Fitting a nanobody to the surface of ArsD

A protein surface that mixes oily side chains with charged ones poses a chemical problem. A binder must cover the oily parts closely enough to push water out, without leaving a charge or a hydrogen-bonding group buried and unpaired. Here that surface belongs to ArsD, the metallochaperone of an arsenite efflux transporter, from an unclassified Fusobacterium. The sequence used may be just one domain of it.

Target: MKKISIFEPPLSNATGGCGVIVNPELLRITGIISALRNKGIEAERYNYVIDFKKFEENSIVKDFIEKNGVEKLPLVLVEDKIVKAGGYPTKEEILEWLGVSEEF

Starting nanobody (VHH): QVQLQESGGGLVQPGGSLRLSCAASGSIFRVFIAGWYRQTPGNQRELVATIDPFGYKNYADSLKGRFTISRENAENTVYLQMNSLKPEDTAIYYCKYVLVDSDNNELAYWGQGTQVTVSS

Predicted structure:
């Protein structure tokens, strides 16, 4: 079963620095991750602040950040391979990467 | 509460070198980005260089390879090595730390500025 992981920037950086504004992109990705999990697909999100250990433990993520900087988050991995950087994935991208034929 | 201590500015002849330092102290949860900016009279502050905790360095596109940013592990100190200085580099240099707190909020702190003057 394929696994998708999203390594995300701090909340302020992801929202443009305003804590009271609801970011539609974060709402969208939350719904997608929830739907993937409901289908039994491993889908994880890691936040730079809350889950910093996950960033340090993953050599692929660490090396990417060392080369490209934290400004290139979010970083999307499928089966320990980087598939996208600098933006959250679309439903269509996720279906393609995971080889899922049924929309959610 | 975070305090920034800048040092290393001064007067130097063209072609000379200076090393600026900026030490951050106080209640620091995690550094997101630290770096240096500079400002001439009548202009906005412009980026010089930044560095993050993973060692990624970013330099202003207009700068040639004359400046190098670095940091000291565990000391929350960043350095700017400035070589081959030109009169055009004369400015007030400010360090900036962008920190994150435990609630995932970004907090920006600026130093007071240190004057760098390059003149014959």
């Amino acid at each position: 079963m394929k696994k998708i992981s999203i390594f995300e920037p701090p909340l302020s950086n992801a929202t443009g620095g305003c804590g009271v504004i609801v970011n539609p992109e974060l709402l969208r990705i939350t719904g997608i991750i929830s739907a993937l999990r409901n289908k039994g697909i491993e889908a994880e999100r890691y936040n730079y602040v809350i889950d910093f250990k996950k960033f340090e433990e993953n050599s692929i993520v660490k090396d990417f950040i060392e080369k490209n900087g934290v400004e290139k988050l979010p970083l999307v991995l499928v089966e320990d391979k980087i598939v996208k950087a600098g933006g959250y994935p679309t439903k269509e991208e996720i279906l393609e990467w995971l080889g899922v034929s049924e929309e959610f | 509460q975070v305090q920034l201590q800048e040092s290393g500015g001064g007067l130097v002849q063209p072609g000379g070198s200076l090393r600026l330092s900026c030490a951050a102290s106080g209640s620091i949860f995690r550094v997101f980005i630290a770096g240096w900016y500079r400002q001439t009279p009548g202009n906005q502050r412009e980026l010089v260089a930044t560095i993050d905790p993973f060692g990624y360095k970013n330099y202003a596109d207009s700068l040639k390879g004359r400046f190098t940013i670095s940091r000291e592990n565990a000391e929350n100190t960043v350095y700017l090595q400035m070589n081959s200085l030109k009169p055009e580099d004369t400015a007030i240099y400010y360090c900036k730390y962008v920190l994150v707190d435990s609630d995932n909020n970004e907090l920006a702190y600026w130093g007071q500025g240190t004057q760098v003057t390059v003149s014959s």

Every structure here is computer-generated, and every effect on binding is predicted from those structures, not measured. Residues are numbered sequentially along each chain, not by an antibody scheme. Each substitution is made in the binder and compared with the working design, the best one so far. At first this is the starting nanobody, which cannot be placed reliably on the target.

The binder's F32, in CDR1, has no dependable contacts. Which is predicted to bind more strongly, F32→V or the working design? The working design. The variant's position on the target is just as uncertain, so no contact explains the drop. Valine is much smaller than phenylalanine and may offer too little nonpolar surface.

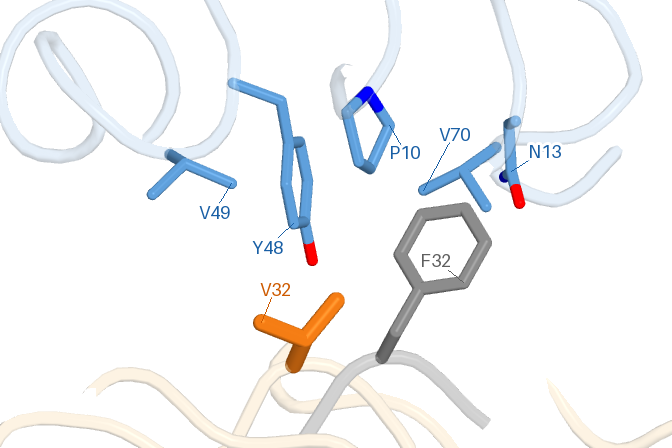
F32→V near target P10, Y48, V49 and V70, with the old side chain gray, the new one orange and the target's residues blue. These views use one predicted model apiece and draw its polar contacts as dashes; the discussion ignores those that don't recur across predictions.

The binder's F54, in CDR2, has no established partner. Could F54→L cost some grip on the target? Yes, the predicted grip loosens. Leucine keeps the oily character but gives up the flat ring. That shape may matter, though without a trustworthy complex this is a guess.

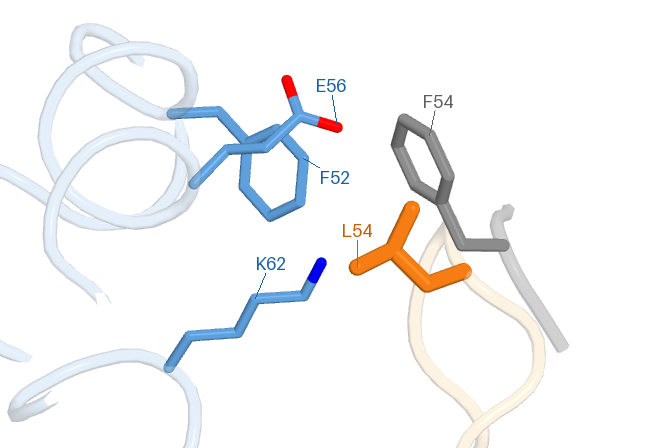
F54→L near target F52, E56 and K62, with the old binder laid onto the new pose.

Suppose only variants expected to improve binding are kept. Does F29→Y, at a CDR1 position with no known contacts, qualify? It does not; predicted binding goes down. The added hydroxyl would cost energy to bury without a partner, but the placement remains too uncertain to tell whether that happens.

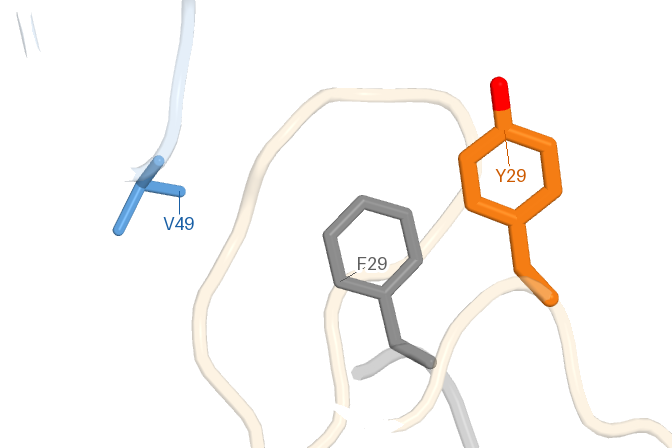
F29→Y near target V49.

What the binder's D101, in CDR3, touches is unknown. Does the D101→M variant bind less well than the working design? Yes, it is predicted to. Trading a negative charge for a flexible, nonpolar chain yields no credible complex, and there are no contacts to account for the result.

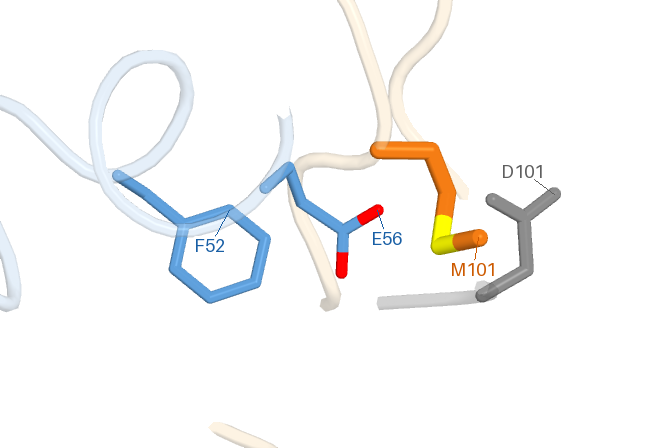
D101→M near target F52 and E56, with the old binder laid onto the new pose.

The binder's F54 still has no identifiable partner. How does F54→H rank against the working design? It comes out weaker in the prediction, and its placement is unresolved. Histidine keeps a flat ring, but a smaller and more polar one. Taken with leucine, this hints that the position needs both ring shape and oiliness.

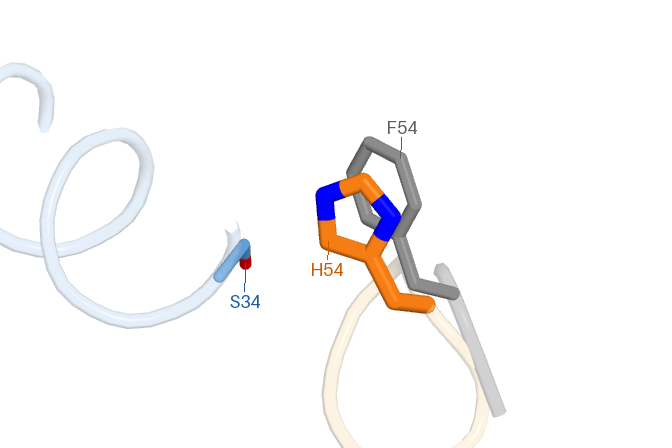
F54→H near target S34, with the old binder laid onto the new pose.

The binder's Y56, also in CDR2, cannot be assigned any contacts. Might Y56→W weaken the hold on the target? Yes, the computed hold weakens. Tryptophan is bulkier and lacks tyrosine's hydroxyl. Either difference could be responsible, and the uncertain structure cannot separate them.

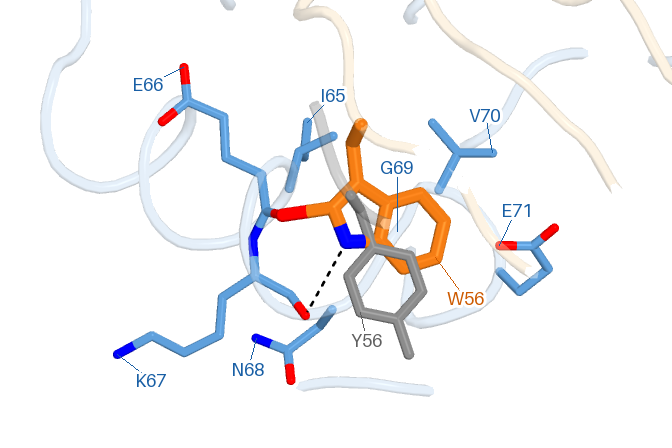
Y56→W near target I65 through E71.

The binder's G55 lies between those two CDR2 aromatics and has no known contact. Does G55→Y count as an improvement? No, expected binding falls, and the complex stays ill-defined. Glycine allows backbone angles that are costly for other residues, so a tyrosine may strain the loop.

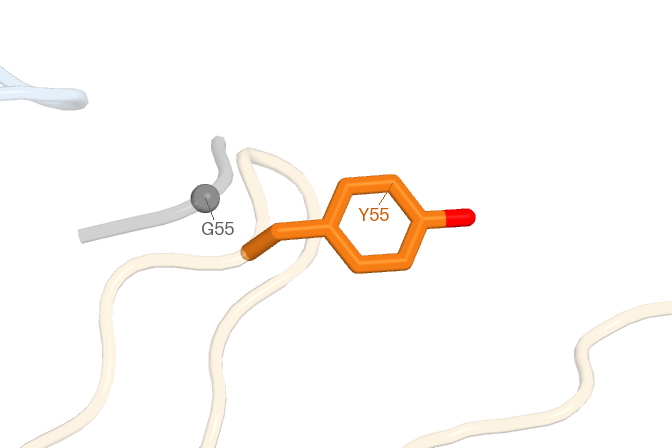
G55→Y, with no target residue close enough to be drawn.

The binder's D52, in CDR2, has no dependable contacts either. Does D52→E bind less well than the working design? No, it is predicted to bind far better, and the nanobody now takes a well-defined position on the target. E52 rests against target G69 and V70 and forms a hydrogen bond to the backbone of V70.

Glutamate has the same charge as aspartate and one more methylene group, so the likely gain is reach. Its carboxylate can accept a hydrogen bond from the backbone of the target's loop, which may be enough to hold the neighbouring residues in place. D52→E is carried into the working design.

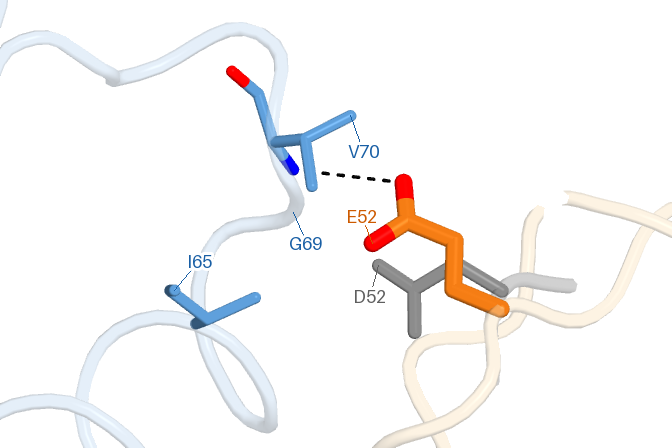
D52→E near target I65, G69 and V70.

In this complex, the binder's F54 sits among target Y48, F52, F55, E56, K62, I65 and E66. Which appears to bind more strongly, F54→D or the working design? The working design, by a wide predicted margin, and the variant loses its defined placement. The target's aromatic rings and isoleucine form a greasy pocket with charged residues around it. Aspartate probably fills little of it, pays heavily to shed water and is repelled by target E56 and E66.

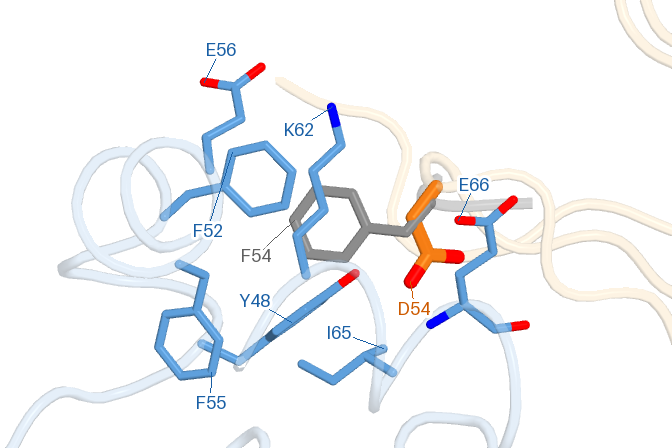
F54→D, laid onto the earlier design's pose, near target Y48, F52, F55, E56, K62, I65 and E66.

Could F54→H, now made alongside E52, cost the binder some of its grip on that same pocket? Yes, the modelled grip loosens greatly, and the binder can no longer be placed with confidence. Histidine has now fallen short in both backgrounds. Its ring nitrogens favor water or polar partners, which probably makes it a poor match for the pocket's nonpolar walls.

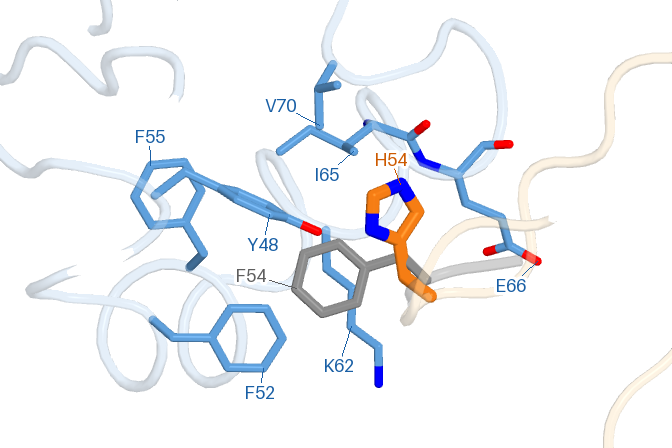
F54→H, laid onto the earlier design's pose, near target Y48, F52, F55, K62, I65, E66 and V70.

The binder's Y56 lies against target E66, K67, N68 and G69, where a helix ends and a loop begins. If only gains are kept, does Y56→Q stay? No, predicted binding drops steeply and the complex becomes uncertain. Glutamine can form hydrogen bonds as tyrosine does, but it lacks the broad, rigid face that seems to cover this turn.

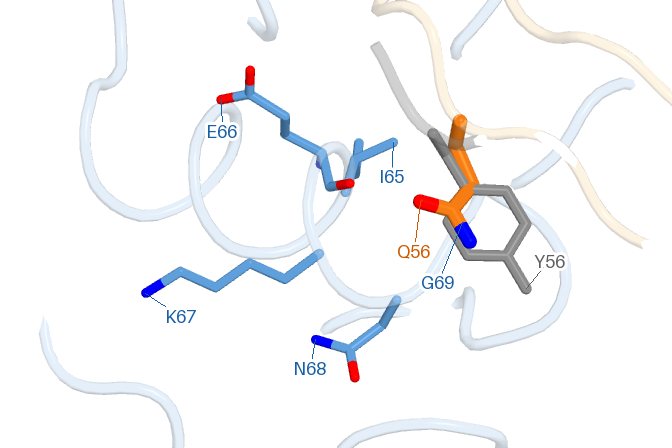
Y56→Q near target I65, E66, K67, N68 and G69.

The binder's F54 occupies the pocket bounded by target Y48, F52, F55 and I65. Does F54→I bind less well? Yes, far less well by prediction, with no reliable placement left. Isoleucine is strongly hydrophobic, so oiliness alone is not enough. As with leucine earlier, a branched chain probably cannot match a flat ring's depth and fit among the target's aromatics.

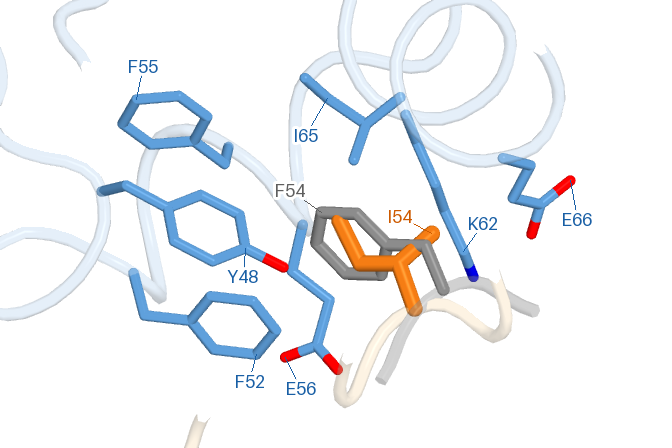
F54→I near target Y48, F52, F55, E56, K62, I65 and E66.

The binder's G55 makes no consistent contact with the target. Does G55→N or the working design rank higher? The working design has the stronger predicted binding. N55 finds no steady partner either, and the binder's neighbouring F54 loses its contact with target Y48. The effect therefore looks indirect: a side chain here may reshape the loop and shift the ring in its pocket. That would also fit the earlier result with tyrosine.

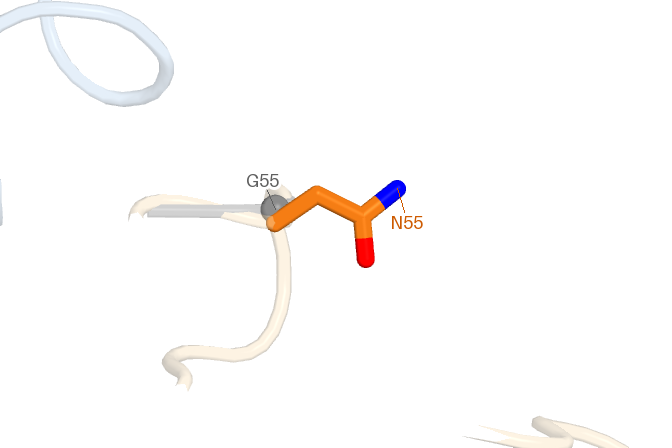
G55→N, with no target residue close enough to be drawn.

The binder's Y56 covers target E66 through G69. Could Y56→N loosen the grip? Yes, the computed loss is large, and the binder's position becomes unclear. Asparagine offers the same amide as glutamine on a shorter stem, so it presumably covers even less of the turn.

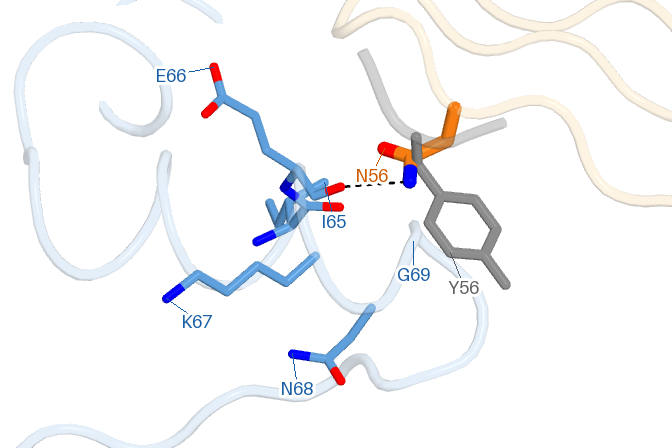
Y56→N near target I65, E66, K67, N68 and G69.

The stretch under the binder's Y56 includes the target's acidic E66 and basic K67. Would Y56→R earn a place as an improvement? No, expected binding falls sharply and no dependable complex remains. Arginine could in principle pair with E66, but it may be repelled by K67, and its flexible chain is probably a poor substitute for a ring.

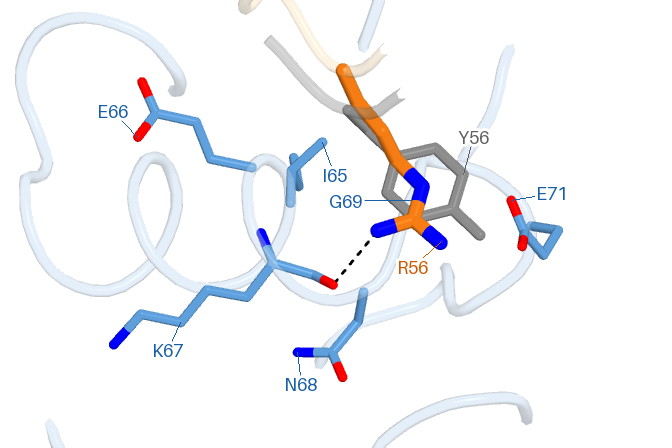
Y56→R near target I65 through G69 and E71.

Y56→E puts the opposite charge where the binder's tyrosine meets target E66 through G69. Does it bind less well than the working design? Yes, the predicted binding is much weaker, and again the placement is lost. Since both charges and both amides fare badly, the loss of the ring is the likeliest common cause. Tryptophan's poorer showing in the starting design suggests, more tentatively, that not every ring will do.

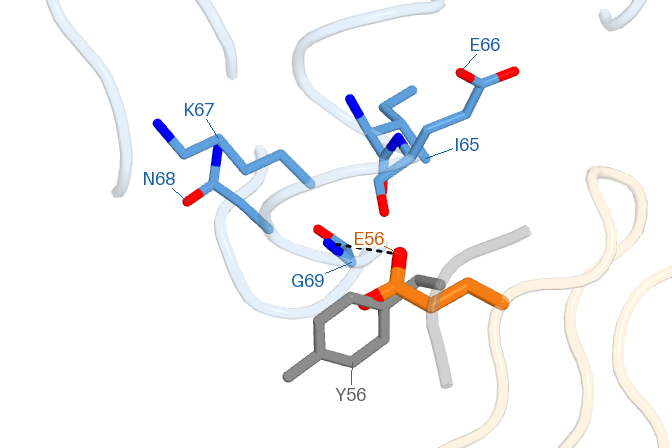
Y56→E near target I65, E66, K67, N68 and G69.

The binder's F32 touches target P10, Y48 and V70. Which is expected to bind more strongly, F32→L or the working design? The variant, by a large margin. L32 keeps the contacts with P10 and Y48 and gives up the one with V70, so the contacts alone do not explain the gain.

Leucine may fit this nonpolar spot with less crowding than a rigid ring, while still reaching farther than valine. Valine was tried only before E52 was present, however, so that comparison is loose. F32→L joins D52→E in the working design.

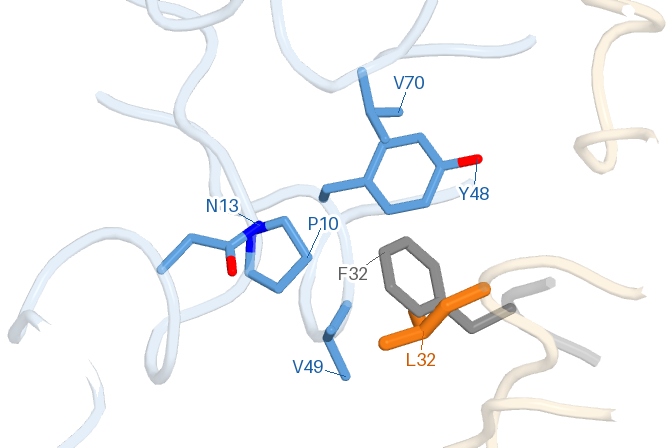
F32→L near target P10, Y48, V49 and V70.

The binder's E52 lies against target G69 and V70 and hydrogen-bonds to the V70 backbone. With L32 in place, could E52→D cost any grip? Yes, the predicted grip loosens a great deal. D52 only grazes target I65, G69 and V70, and the hydrogen bond is gone. The charge is unchanged, which supports the inference that length is what counts here, and L32 does not make up for the shorter side chain.

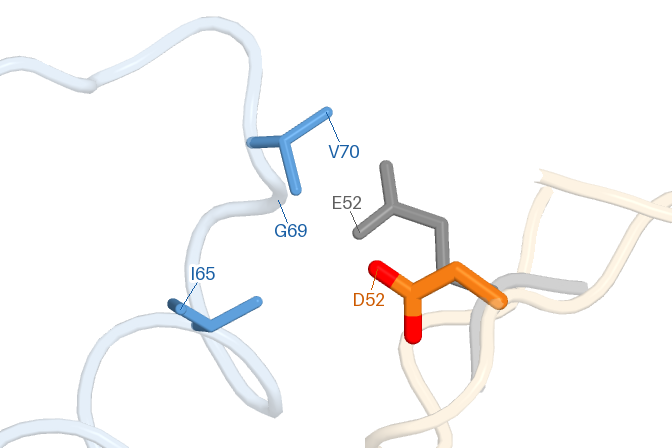
E52→D near target I65, G69 and V70.

The best design overall is F32→L + D52→E. It has a confidently modelled interface and is predicted to bind far better than the starting nanobody.

Final nanobody: QVQLQESGGGLVQPGGSLRLSCAASGSIFRVLIAGWYRQTPGNQRELVATIEPFGYKNYADSLKGRFTISRENAENTVYLQMNSLKPEDTAIYYCKYVLVDSDNNELAYWGQGTQVTVSS

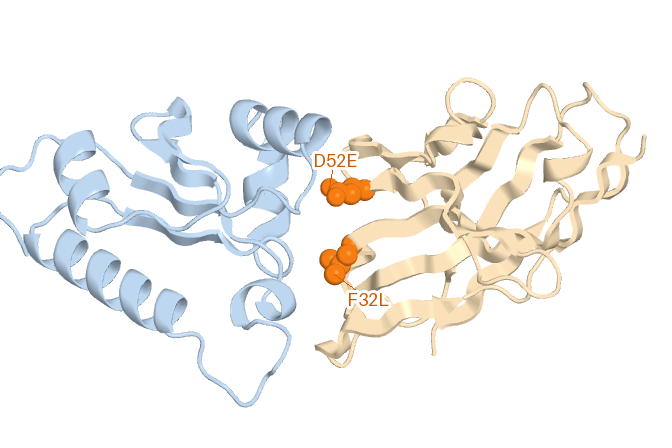
The whole final complex, with the target pale blue, the binder pale orange and the side chains changed by F32→L + D52→E as orange spheres.

The predictions favor a binder whose CDR2 carries the interface through three side chains. Binder position 52 needs the reach of glutamate to hydrogen-bond to the backbone of target V70. Position 54 needs a flat, nonpolar ring, phenylalanine among the residues tried, for the pocket formed by target Y48, F52, F55 and I65. Position 56 does best with tyrosine laid over target E66 through G69. Between them, glycine at binder position 55 seems to preserve the loop's shape. In CDR1, position 32 favors a medium-sized hydrophobic side chain, leucine, against target P10 and Y48.

Other modelled contacts surround this core. The binder's F29 and V100 touch target V49, its R30 and P53 touch target F52, and hydrogen bonds link binder R30 to the backbone of target V49 and binder E106 to target S12. Of these binder residues only F29 was varied, so their individual worth is largely unknown.

The predictions argue against shortening the acid at binder position 52, putting polar or branched side chains at 54, replacing the ring at 56 with an amide or a charge, or adding a side chain at 55. Although the site carries many charges, the modelled binding appears to depend mostly on close shape matching and a well-placed hydrogen bond to the target's backbone.